Shaping an antibody interface against YjbR

The starting design is an antibody Fv, a heavy chain (HC) paired with a light chain (LC), set against the YjbR protein from Allokutzneria. Every structure and binding change here comes from computation, not from experiment.

Target sequence: MPLSSAVRQRCRAFLPPNEALHYLFPAMASADRYGGSFGVIVAVTERKVVVLACSPFSHDRPESVWAEHPRATELGPVETGAGPTITLGDLVMEFDDEYVAVVCAADAELSGDYAMPPDPLPDL

Starting design: VH: EVQLVQSGAEVKKPGESLKISCKGSGYGYILPNAGWVRQMPGKGLEWMGIIVVDTGRTRYSPSFQGQVTISADKSISTAYLQWSSLKASDTAMYYCARLVAKSPSSRTFIWGQGTMVTVSS VL: DIQMTQSPSTLSASVGDRVTITCRASQSISDSLAWYQQRPGKAPKLLIYKASSLESGVPSRFSGSGSGTEFTLTISSLQPDDFATYYCQHADADTESVTFGQGTKVEIK

In silico complex, binder last:
């Protein structure tokens, strides 16, 4: 499900106002120590990768910064199976197929390989 | 699997204060949220409210707003339910209940074992 | 506010019976409904989430159906361990609240 402009705007509230946001995707995150899944939105800026924890009730409502990683952090590799997943820090994140291109584009940017468009988000 | 471990049974008098606890078990466990559910003797389940442990944000059912305090200590993965002045009508089983996303649209609970609170009149 | 109404409140049945419990929401909740079993003195146990998805480890005799405002829990062949109280539950994203049905007690006939 694509992120609405309202959701994107709510995510920007957790980021520095002058820092460019390059990629944004939702995921269901889990780790053994959390004992279940919770909704996150991953924001990739020019400087960092920010994991936003969502409201316990809604994947549309980012609520806090759960973790930050340096921009140099690779998101992939994307593991396939029952659905696409990545591991970021101690979180396993499952996301819809439509965001595989976003994850790959973010990683390609790190190597200077722009085989995929830098912003593959579904829009105009 | 995460277990939620609650503090032991309490026998109190009307007018006394009480604070009961709920802790996520296991080394290094992080409790992302904790809710509380009341069950009066012979009655159904009543959701009281929830705390988001990381931010401290609380949400109360209207029936319980102002009647109890939900709080948390992030550093020890523990949530609390607190009364400043107990009434006999507070006699009930109290469950800690963590809200878990089963899918983008589905939310269910992982339950603690319950804390029986008896307020003798 | 969304209200959840279960029927019946109490149900008498024998081992082997097919049991059906209904939950009605006061407004559409799509498929955002869960079913729990509670034995006396025990915490509730999740059976079904997302209206029809069976929780891991729950026997296949339990099934759920419905969407919108009307939902059912079915036990295809009642077993001795199934005499318990059953609750439906909804967690609402807009109001950030949780509602339970009032419960259905399944008793031995």
């Amino acid at each position: 499900m694509p992120l609405s402009s309202a959701v994107r705007q709510r995510c920007r509230a957790f980021l520095p106002p002058n820092e460019a946001l390059h990629y944004l995707f939702p995921a269901m995150a889990s780790a053994d120590r959390y004992g279940g899944s919770f909704g996150v939105i991953v924001a990739v800026t020019e400087r960092k990768v920010v994991v936003l924890a969502c409201s316990p009730f809604s994947h549309d409502r980012p609520e806090s910064v759960w973790a930050e990683h340096p921009r140099a952090t690779e998101l992939g590799p994307v593991e396939t199976g029952a659905g696409p997943t990545i591991t970021l820090g101690d979180l396993v994140m499952e996301f819809d197929d439509e965001y595989v291109a976003v994850v790959c584009a973010a990683d390609a940017e790190l190597s200077g390989d722009y085989a995929m468009p830098p912003d593959p988000l579904p829009d105009l | 699997e995460v277990q939620l471990v609650q503090s032991g049974a309490e026998v109190k008098k009307p007018g006394e204060s009480l604070k009961i606890s709920c802790k996520g078990s296991g080394y290094g466990y992080i409790l992302p949220n904790a809710g509380w559910v009341r069950q009066m003797p012979g009655k159904g389940l009543e959701w009281m409210g929830i705390i988001v442990v990381d931010t401290g944000r609380t949400r109360y059912s209207p029936s319980f707003q102002g009647q109890v305090t939900i709080s948390a200590d992030k550093s020890i993965s523990t949530a609390y339910l607190q009364w400043s002045s107990l009434k006999a009508s507070d006699t009930a089983m109290y469950y800690c209940a963590r809200l878990v996303a089963k899918s983008p649209s589905s939310r269910t609970f992982i339950w603690g074992q319950g804390t029986m609170v008896t307020v003798s009149s | 506010d969304i209200q959840m109404t279960q029927s019946p409140s109490t149900l008498s049945a024998s081992v082997g019976d097919r049991v059906t419990i209904t939950c009605r929401a006061s407004q559409s909740i799509s498929d955002s409904l869960a079913w729990y079993q509670q034995r006396p003195g025990k915490a509730p146990k999740l059976l079904i989430y997302k209206a029809s998805s069976l929780e891991s480890g729950v026997p296949s005799r339990f099934s759920g159906s419905g969407s919108g405002t009307e939902f059912t829990l079915t036990i295809s062949s009642l077993q001795p361990d199934d005499f318990a109280t059953y609750y439906c539950q909804h967690a609402d994203a807009d109001t950030e609240s949780v509602t339970f049905g009032q419960g259905t007690k399944v008793e031995i006939k």

Numbering runs sequentially along each chain, rather than by an antibody scheme. Binder residues carry HC or LC, and unprefixed residues belong to the target.

The Fv gathers around a target loop containing P56 and F57. HC I50 and HC L99 lie against both, while HC W47, LC A91, LC E96 and LC V98 also meet F57. Nearby, LC E96 forms a salt bridge with R61, and HC R57 forms one with E63. Elsewhere, CDR-H1 rests against the helical R33 and Y34, and CDR-H3 hydrogen bonds to the backbone of Y34 and S37.

Each step is compared with the working design, meaning the best so far, which begins as this Fv.

1. Problem: How would HC D54L change the binder's engagement with the target? Solution: Predicted engagement is about the same, so the working design stands. This CDR-H2 aspartate hydrogen bonds to S64 on a target strand. Leucine gives up that bond and leans on W66, while HC V52 reaches E63. The nonpolar contact seems to be a fair trade for the polar one.

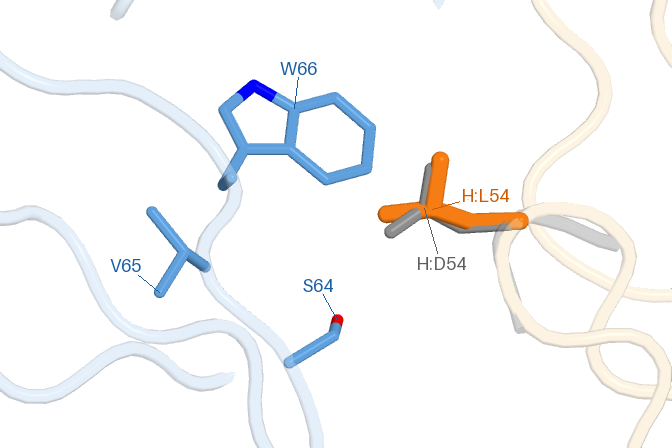
HC D54L beside S64, V65 and W66, with the old side chain gray, the new one orange and target residues blue. Throughout, dashed lines are the polar contacts of just the one model drawn; some don't hold up in repeat predictions, and the text doesn't count them.

2. Problem: Does HC Y29F leave affinity intact? Solution: Yes, computed affinity holds, and without a gain the replacement is set aside. The CDR-H1 tyrosine rests against R33, which phenylalanine only grazes. Neither the hydroxyl nor a close fit to R33 appears to matter much.

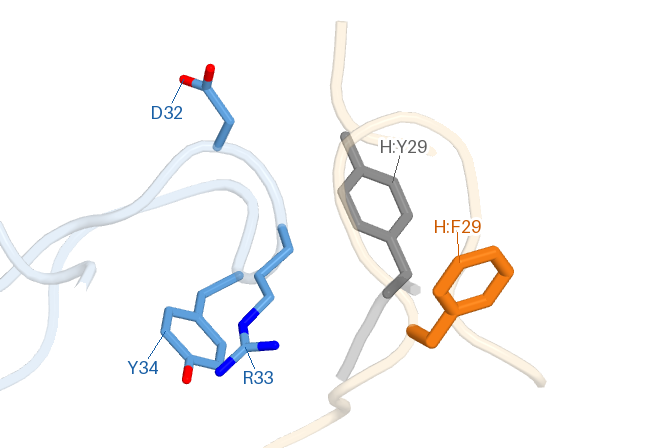
HC Y29F near D32, R33 and Y34.

3. Problem: Do HC Y29R and HC R57T loosen the binder's hold? Solution: Yes, the modelled hold is reduced, and both are dropped. Neither new residue keeps a lasting contact with the target. The ring against R33 goes, as do the CDR-H2 salt bridge to E63 and the bond from HC D54 to S64. Losing a charge pair and bringing an arginine near R33 could each hurt, but this step cannot separate them.

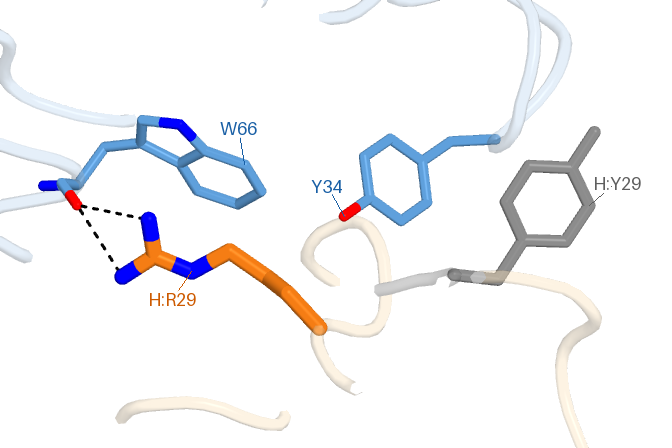
HC Y29R with Y34 and W66, the old binder overlaid on the new pose.

4. Problem: Do HC R98K and HC L99I give better affinity than the working design has? Solution: Yes, predicted affinity is better, and both are carried forward. In CDR-H3, the arginine bonds to the backbone of Y34, whereas lysine reaches that of G35 too. Isoleucine keeps leucine's contacts with P56 and F57, and HC R107 settles against F57 as HC W47 leaves it. Lysine's compact amine may suit the neighboring backbone carbonyls, though the gain belongs to the pair.

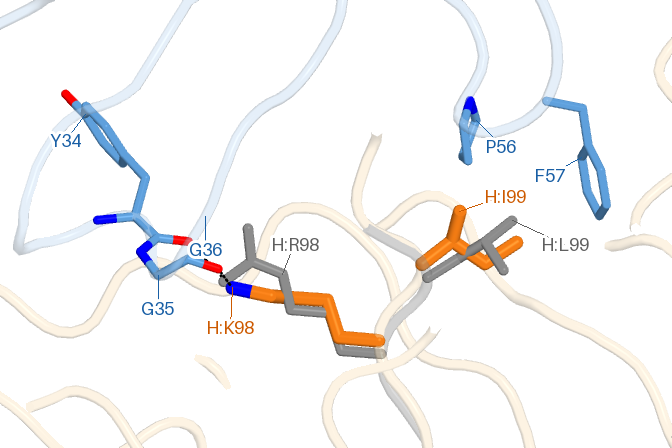
HC R98K and HC L99I with Y34, G35, G36, P56 and F57.

5. Problem: Can the variant with HC Y27G and HC R107K out-bind the working design? Solution: No, the prediction is a tie, and neither is kept. HC position 27 makes no persistent target contact with either residue. At HC position 107 in CDR-H3, lysine stays against F57 but loses arginine's hydrogen bond to the P56 backbone, suggesting that this bond is dispensable.

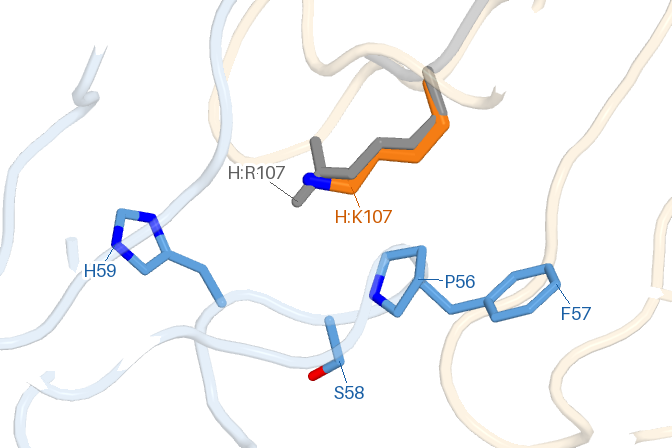
HC R107K beside P56, F57, S58 and H59.

6. Problem: Do LC A91F and LC E96Q make this a weaker binder? Solution: Yes, it is predicted to be far weaker, and both are discarded. Beforehand, both CDR-L3 residues touch F57, and the glutamate also bonds to S55 and pairs with R61. The variant has no reliable modelled placement, so its contacts cannot be read. A bulky ring might crowd F57, and glutamine cannot form a salt bridge, but either explanation is conjecture.

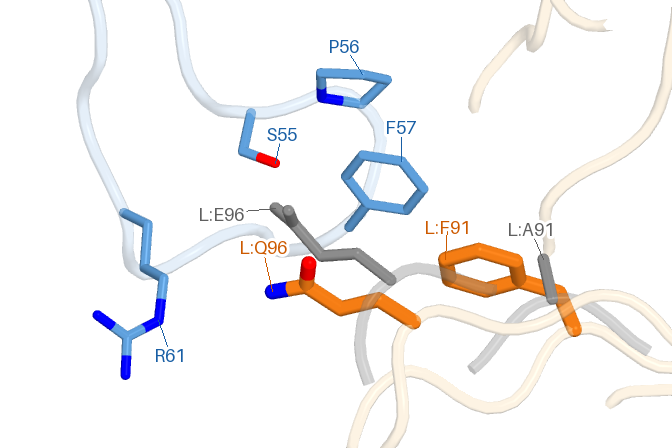
LC E96Q and LC A91F with S55, P56, F57 and R61.

7. Problem: How would HC S103L and HC R107A change engagement? Solution: They weaken it in the model, so the working design stands. In CDR-H3, leucine reaches P26 and H59 where serine only brushed M28. Alanine still touches F57 but cannot bond to P56. The whole binder shifts, bringing CDR-H1 against A31 and F38 while HC I30 and HC K98 lose contacts with Y34, and HC D54 lets go of S64. Since step 5 tolerates losing the P56 bond, the shift seems the likelier explanation.

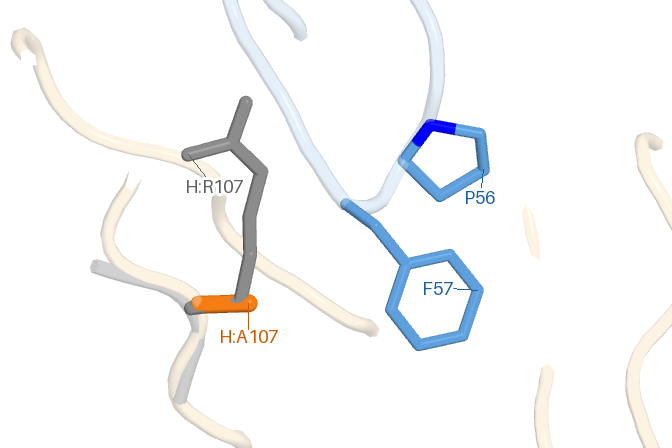
HC R107A with P56 and F57, the old binder overlaid on the new pose.

8. Problem: Does HC P32L leave affinity intact? Solution: Predicted affinity actually increases, and the replacement joins the working design. The CDR-H1 proline hardly reaches Y34. Leucine nestles against Y34, F38 and W66, and HC A101 gains contact with M28. A longer, branched hydrophobic side chain probably fills space among these aromatic rings that proline leaves open. As the only replacement in this step, it can take the credit.

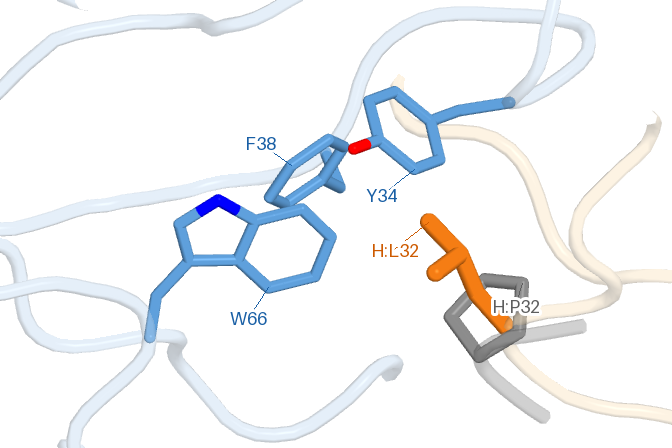
HC P32L among Y34, F38 and W66.

9. Problem: Do HC I50G and HC I99K reduce how well the binder holds on? Solution: Yes, the computed hold is greatly reduced, and neither is kept. Both isoleucines lie against P56 and F57. Glycine removes the CDR-H2 contact, while lysine still touches both but brings a charge to a nonpolar patch. HC P104 gains M28, but LC A93 slips off S58 and LC E96 loses its salt bridge to R61. A cavity and a poorly accommodated charge are both plausible causes.

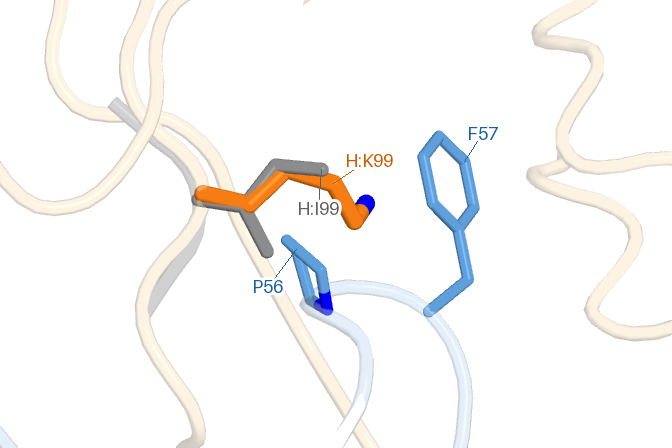
HC I99K against P56 and F57.

10. Problem: Do HC Y29F and HC I99L give better affinity? Solution: No, predicted affinity is about equal, so nothing is carried forward. Phenylalanine keeps tyrosine's contacts with R33 and Y34 but not G35, and leucine covers P56 and F57 as isoleucine does. HC K98 loses its G35 bond, while HC W47 regains F57, HC P104 meets H59 and HC R107 bonds to the S58 backbone. The two aliphatic residues look interchangeable, hinting that lysine mattered more in step 4.

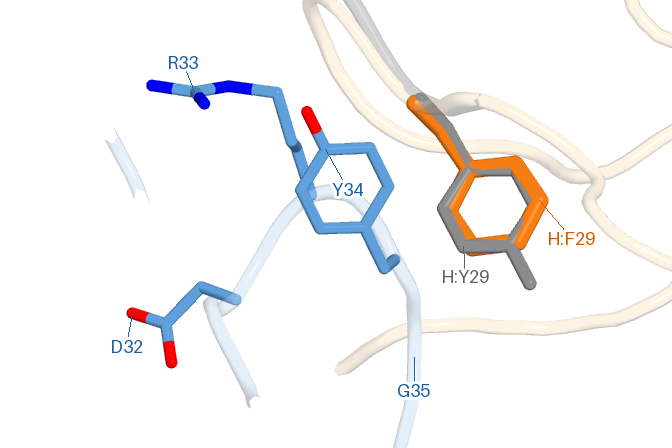
HC Y29F beside D32, R33, Y34 and G35.

11. Problem: Can the variant with HC N33Y and HC I50P out-bind the working design? Solution: No, they tie in the model, and both replacements are left behind. In CDR-H1, tyrosine keeps asparagine's contact with P56 and adds F38 and a bond to the C54 backbone. Proline gives up P56 but, unlike glycine, retains F57, which HC W47, HC F109 and LC A93 also reach. Meanwhile CDR-L3 loses its polar links to S55 and R61. The added packing may offset those losses.

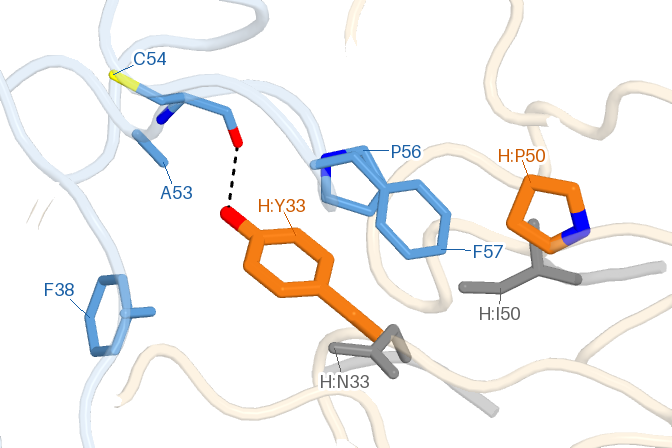
HC N33Y and HC I50P with F38, A53, C54, P56 and F57.

12. Problem: Do HC T55Q and LC A93K make this a weaker binder? Solution: No, predicted binding is essentially unchanged, and the working design stays. In CDR-H2, threonine skims S64, whereas glutamine bonds to the E63 backbone. In CDR-L3, lysine keeps alanine's contacts with S58 and R61 and adds a salt bridge to D60. HC I50 loses P56. The new polar links may do little more than replace bonds to water.

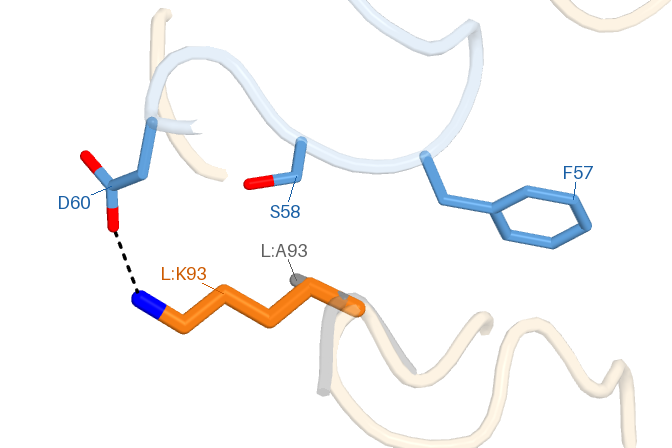
LC A93K near F57, S58 and D60.

13. Problem: How would HC D54R and LC A91L change engagement? Solution: They are predicted to strengthen it, and both enter the working design. The aspartate by now only grazes S64, while arginine lies along W66 and bonds to the backbone of V65 and W66. Leucine keeps alanine's contact with F57 using a larger nonpolar surface. Contacts with E63, S37 and M28 grow, although HC Y29 leaves R33, and HC R107 and LC V98 leave F57. Arginine's reach and leucine's fit could both contribute.

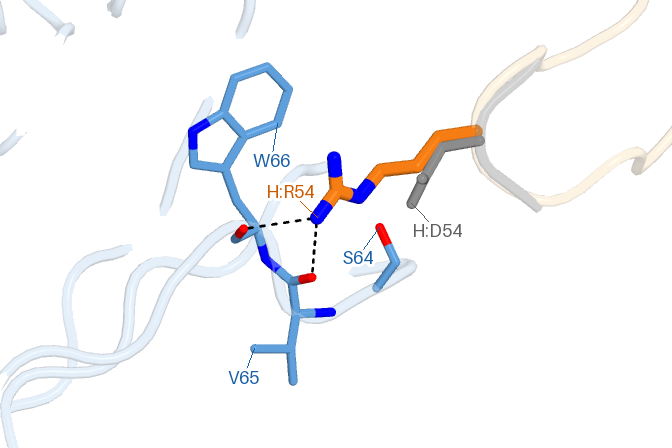
HC D54R alongside S64, V65 and W66.

14. Problem: Do HC A101V and HC S103F leave affinity intact? Solution: Yes, modelled affinity is intact but no better, so neither is adopted. Valine repeats alanine's contacts with M28, S37 and F38, including the backbone bond to S37. Phenylalanine reaches M28, E94 and F95, where serine hardly touched M28. HC R107 gains F57 and S58, and HC P104 loses M28. The contacts do not explain why this extra CDR-H3 surface brings no gain.

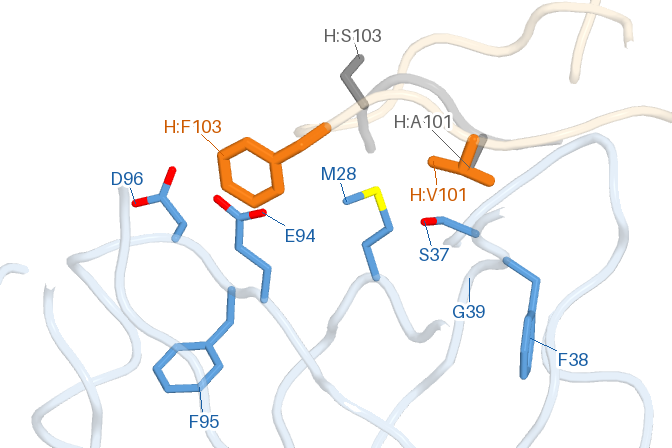
HC A101V and HC S103F with M28, S37, F38, G39, E94, F95 and D96.

15. Problem: Do HC R54F and HC V100N loosen the hold? Solution: No, the predicted hold is about the same, and the working design stands. Phenylalanine rests against S64 and W66 without arginine's backbone bonds. In CDR-H3, asparagine bonds to the S37 backbone, which valine only approaches, while HC A101 loses its packing with M28 and S37. Either the new bond compensates, or arginine's bonds are not essential.

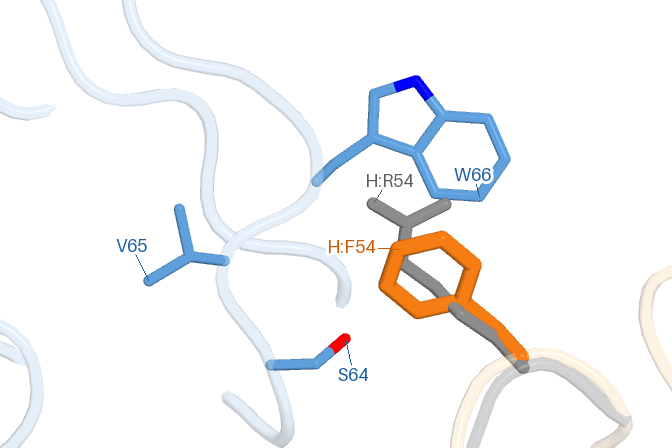
HC R54F beside S64, V65 and W66.

16. Problem: Do HC N33L and HC K98V give better affinity? Solution: No, computed affinity is poorer, and both are dropped. Leucine touches P56 just as asparagine does, but valine cannot make lysine's bonds to the Y34 and G35 backbone and loses touch with the target. LC V98 regains F57, packing with E63 and S37 thins, and LC E96 sits close to the like-charged E63. The missing lysine is the likelier cause, though it is not tested alone.

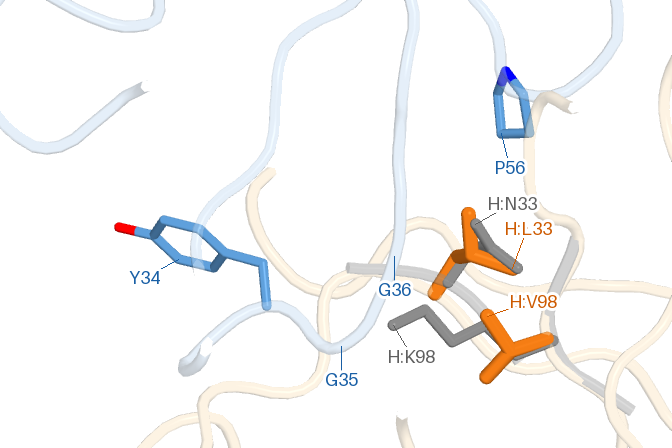
HC K98V and HC N33L with Y34, G35, G36 and P56.

The best design overall is the one from step 13, carrying HC P32L, HC D54R, HC R98K, HC L99I and LC A91L. It is predicted to bind far better than the starting Fv, with a confidently modelled interface.

Final design: VH: EVQLVQSGAEVKKPGESLKISCKGSGYGYILLNAGWVRQMPGKGLEWMGIIVVRTGRTRYSPSFQGQVTISADKSISTAYLQWSSLKASDTAMYYCAKIVAKSPSSRTFIWGQGTMVTVSS VL: DIQMTQSPSTLSASVGDRVTITCRASQSISDSLAWYQQRPGKAPKLLIYKASSLESGVPSRFSGSGSGTEFTLTISSLQPDDFATYYCQHLDADTESVTFGQGTKVEIK

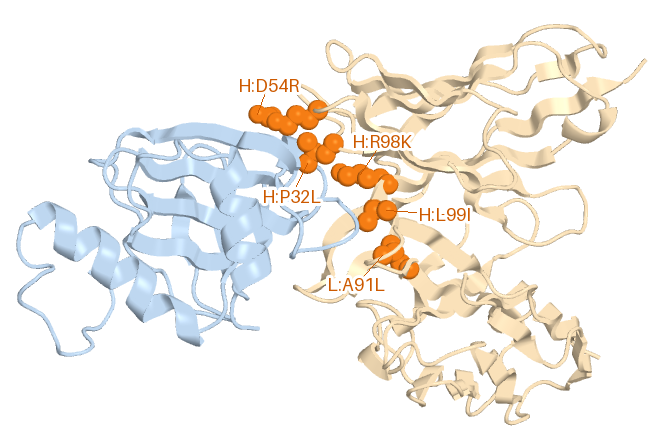
The final complex, with the target pale blue, the binder pale orange and side chains that differ from the start as orange spheres.

So what does this target want? The predictions favor a nonpolar cradle for P56 and F57, with isoleucine or leucine at HC 99, a side chain that reaches F57 at HC 50, and leucine at LC 91. The clearest single gain is leucine at HC 32, among Y34, F38 and W66. They also favor a long hydrogen bond donor at HC 98, preferably lysine, facing the Y34 and G35 backbone, and a large residue such as arginine or phenylalanine at HC 54 against W66.

Around these, the favored design keeps an aromatic ring at HC 29, the backbone bonds of HC I30 and HC A101, and the salt bridges from HC R57 to E63 and LC E96 to R61, although the latter can be traded for other contacts.

The heaviest predicted losses come from disturbing the surroundings of F57, with glycine at HC 50 plus lysine at HC 99, or phenylalanine at LC 91 plus glutamine at LC 96. The predictions also disfavor the pairs that remove the donor at HC 98, remove the arginine at HC 57 or shorten HC 107 to alanine. Extra contacts from HC 55, HC 103 or LC 93 bring no predicted gain in the combinations tried.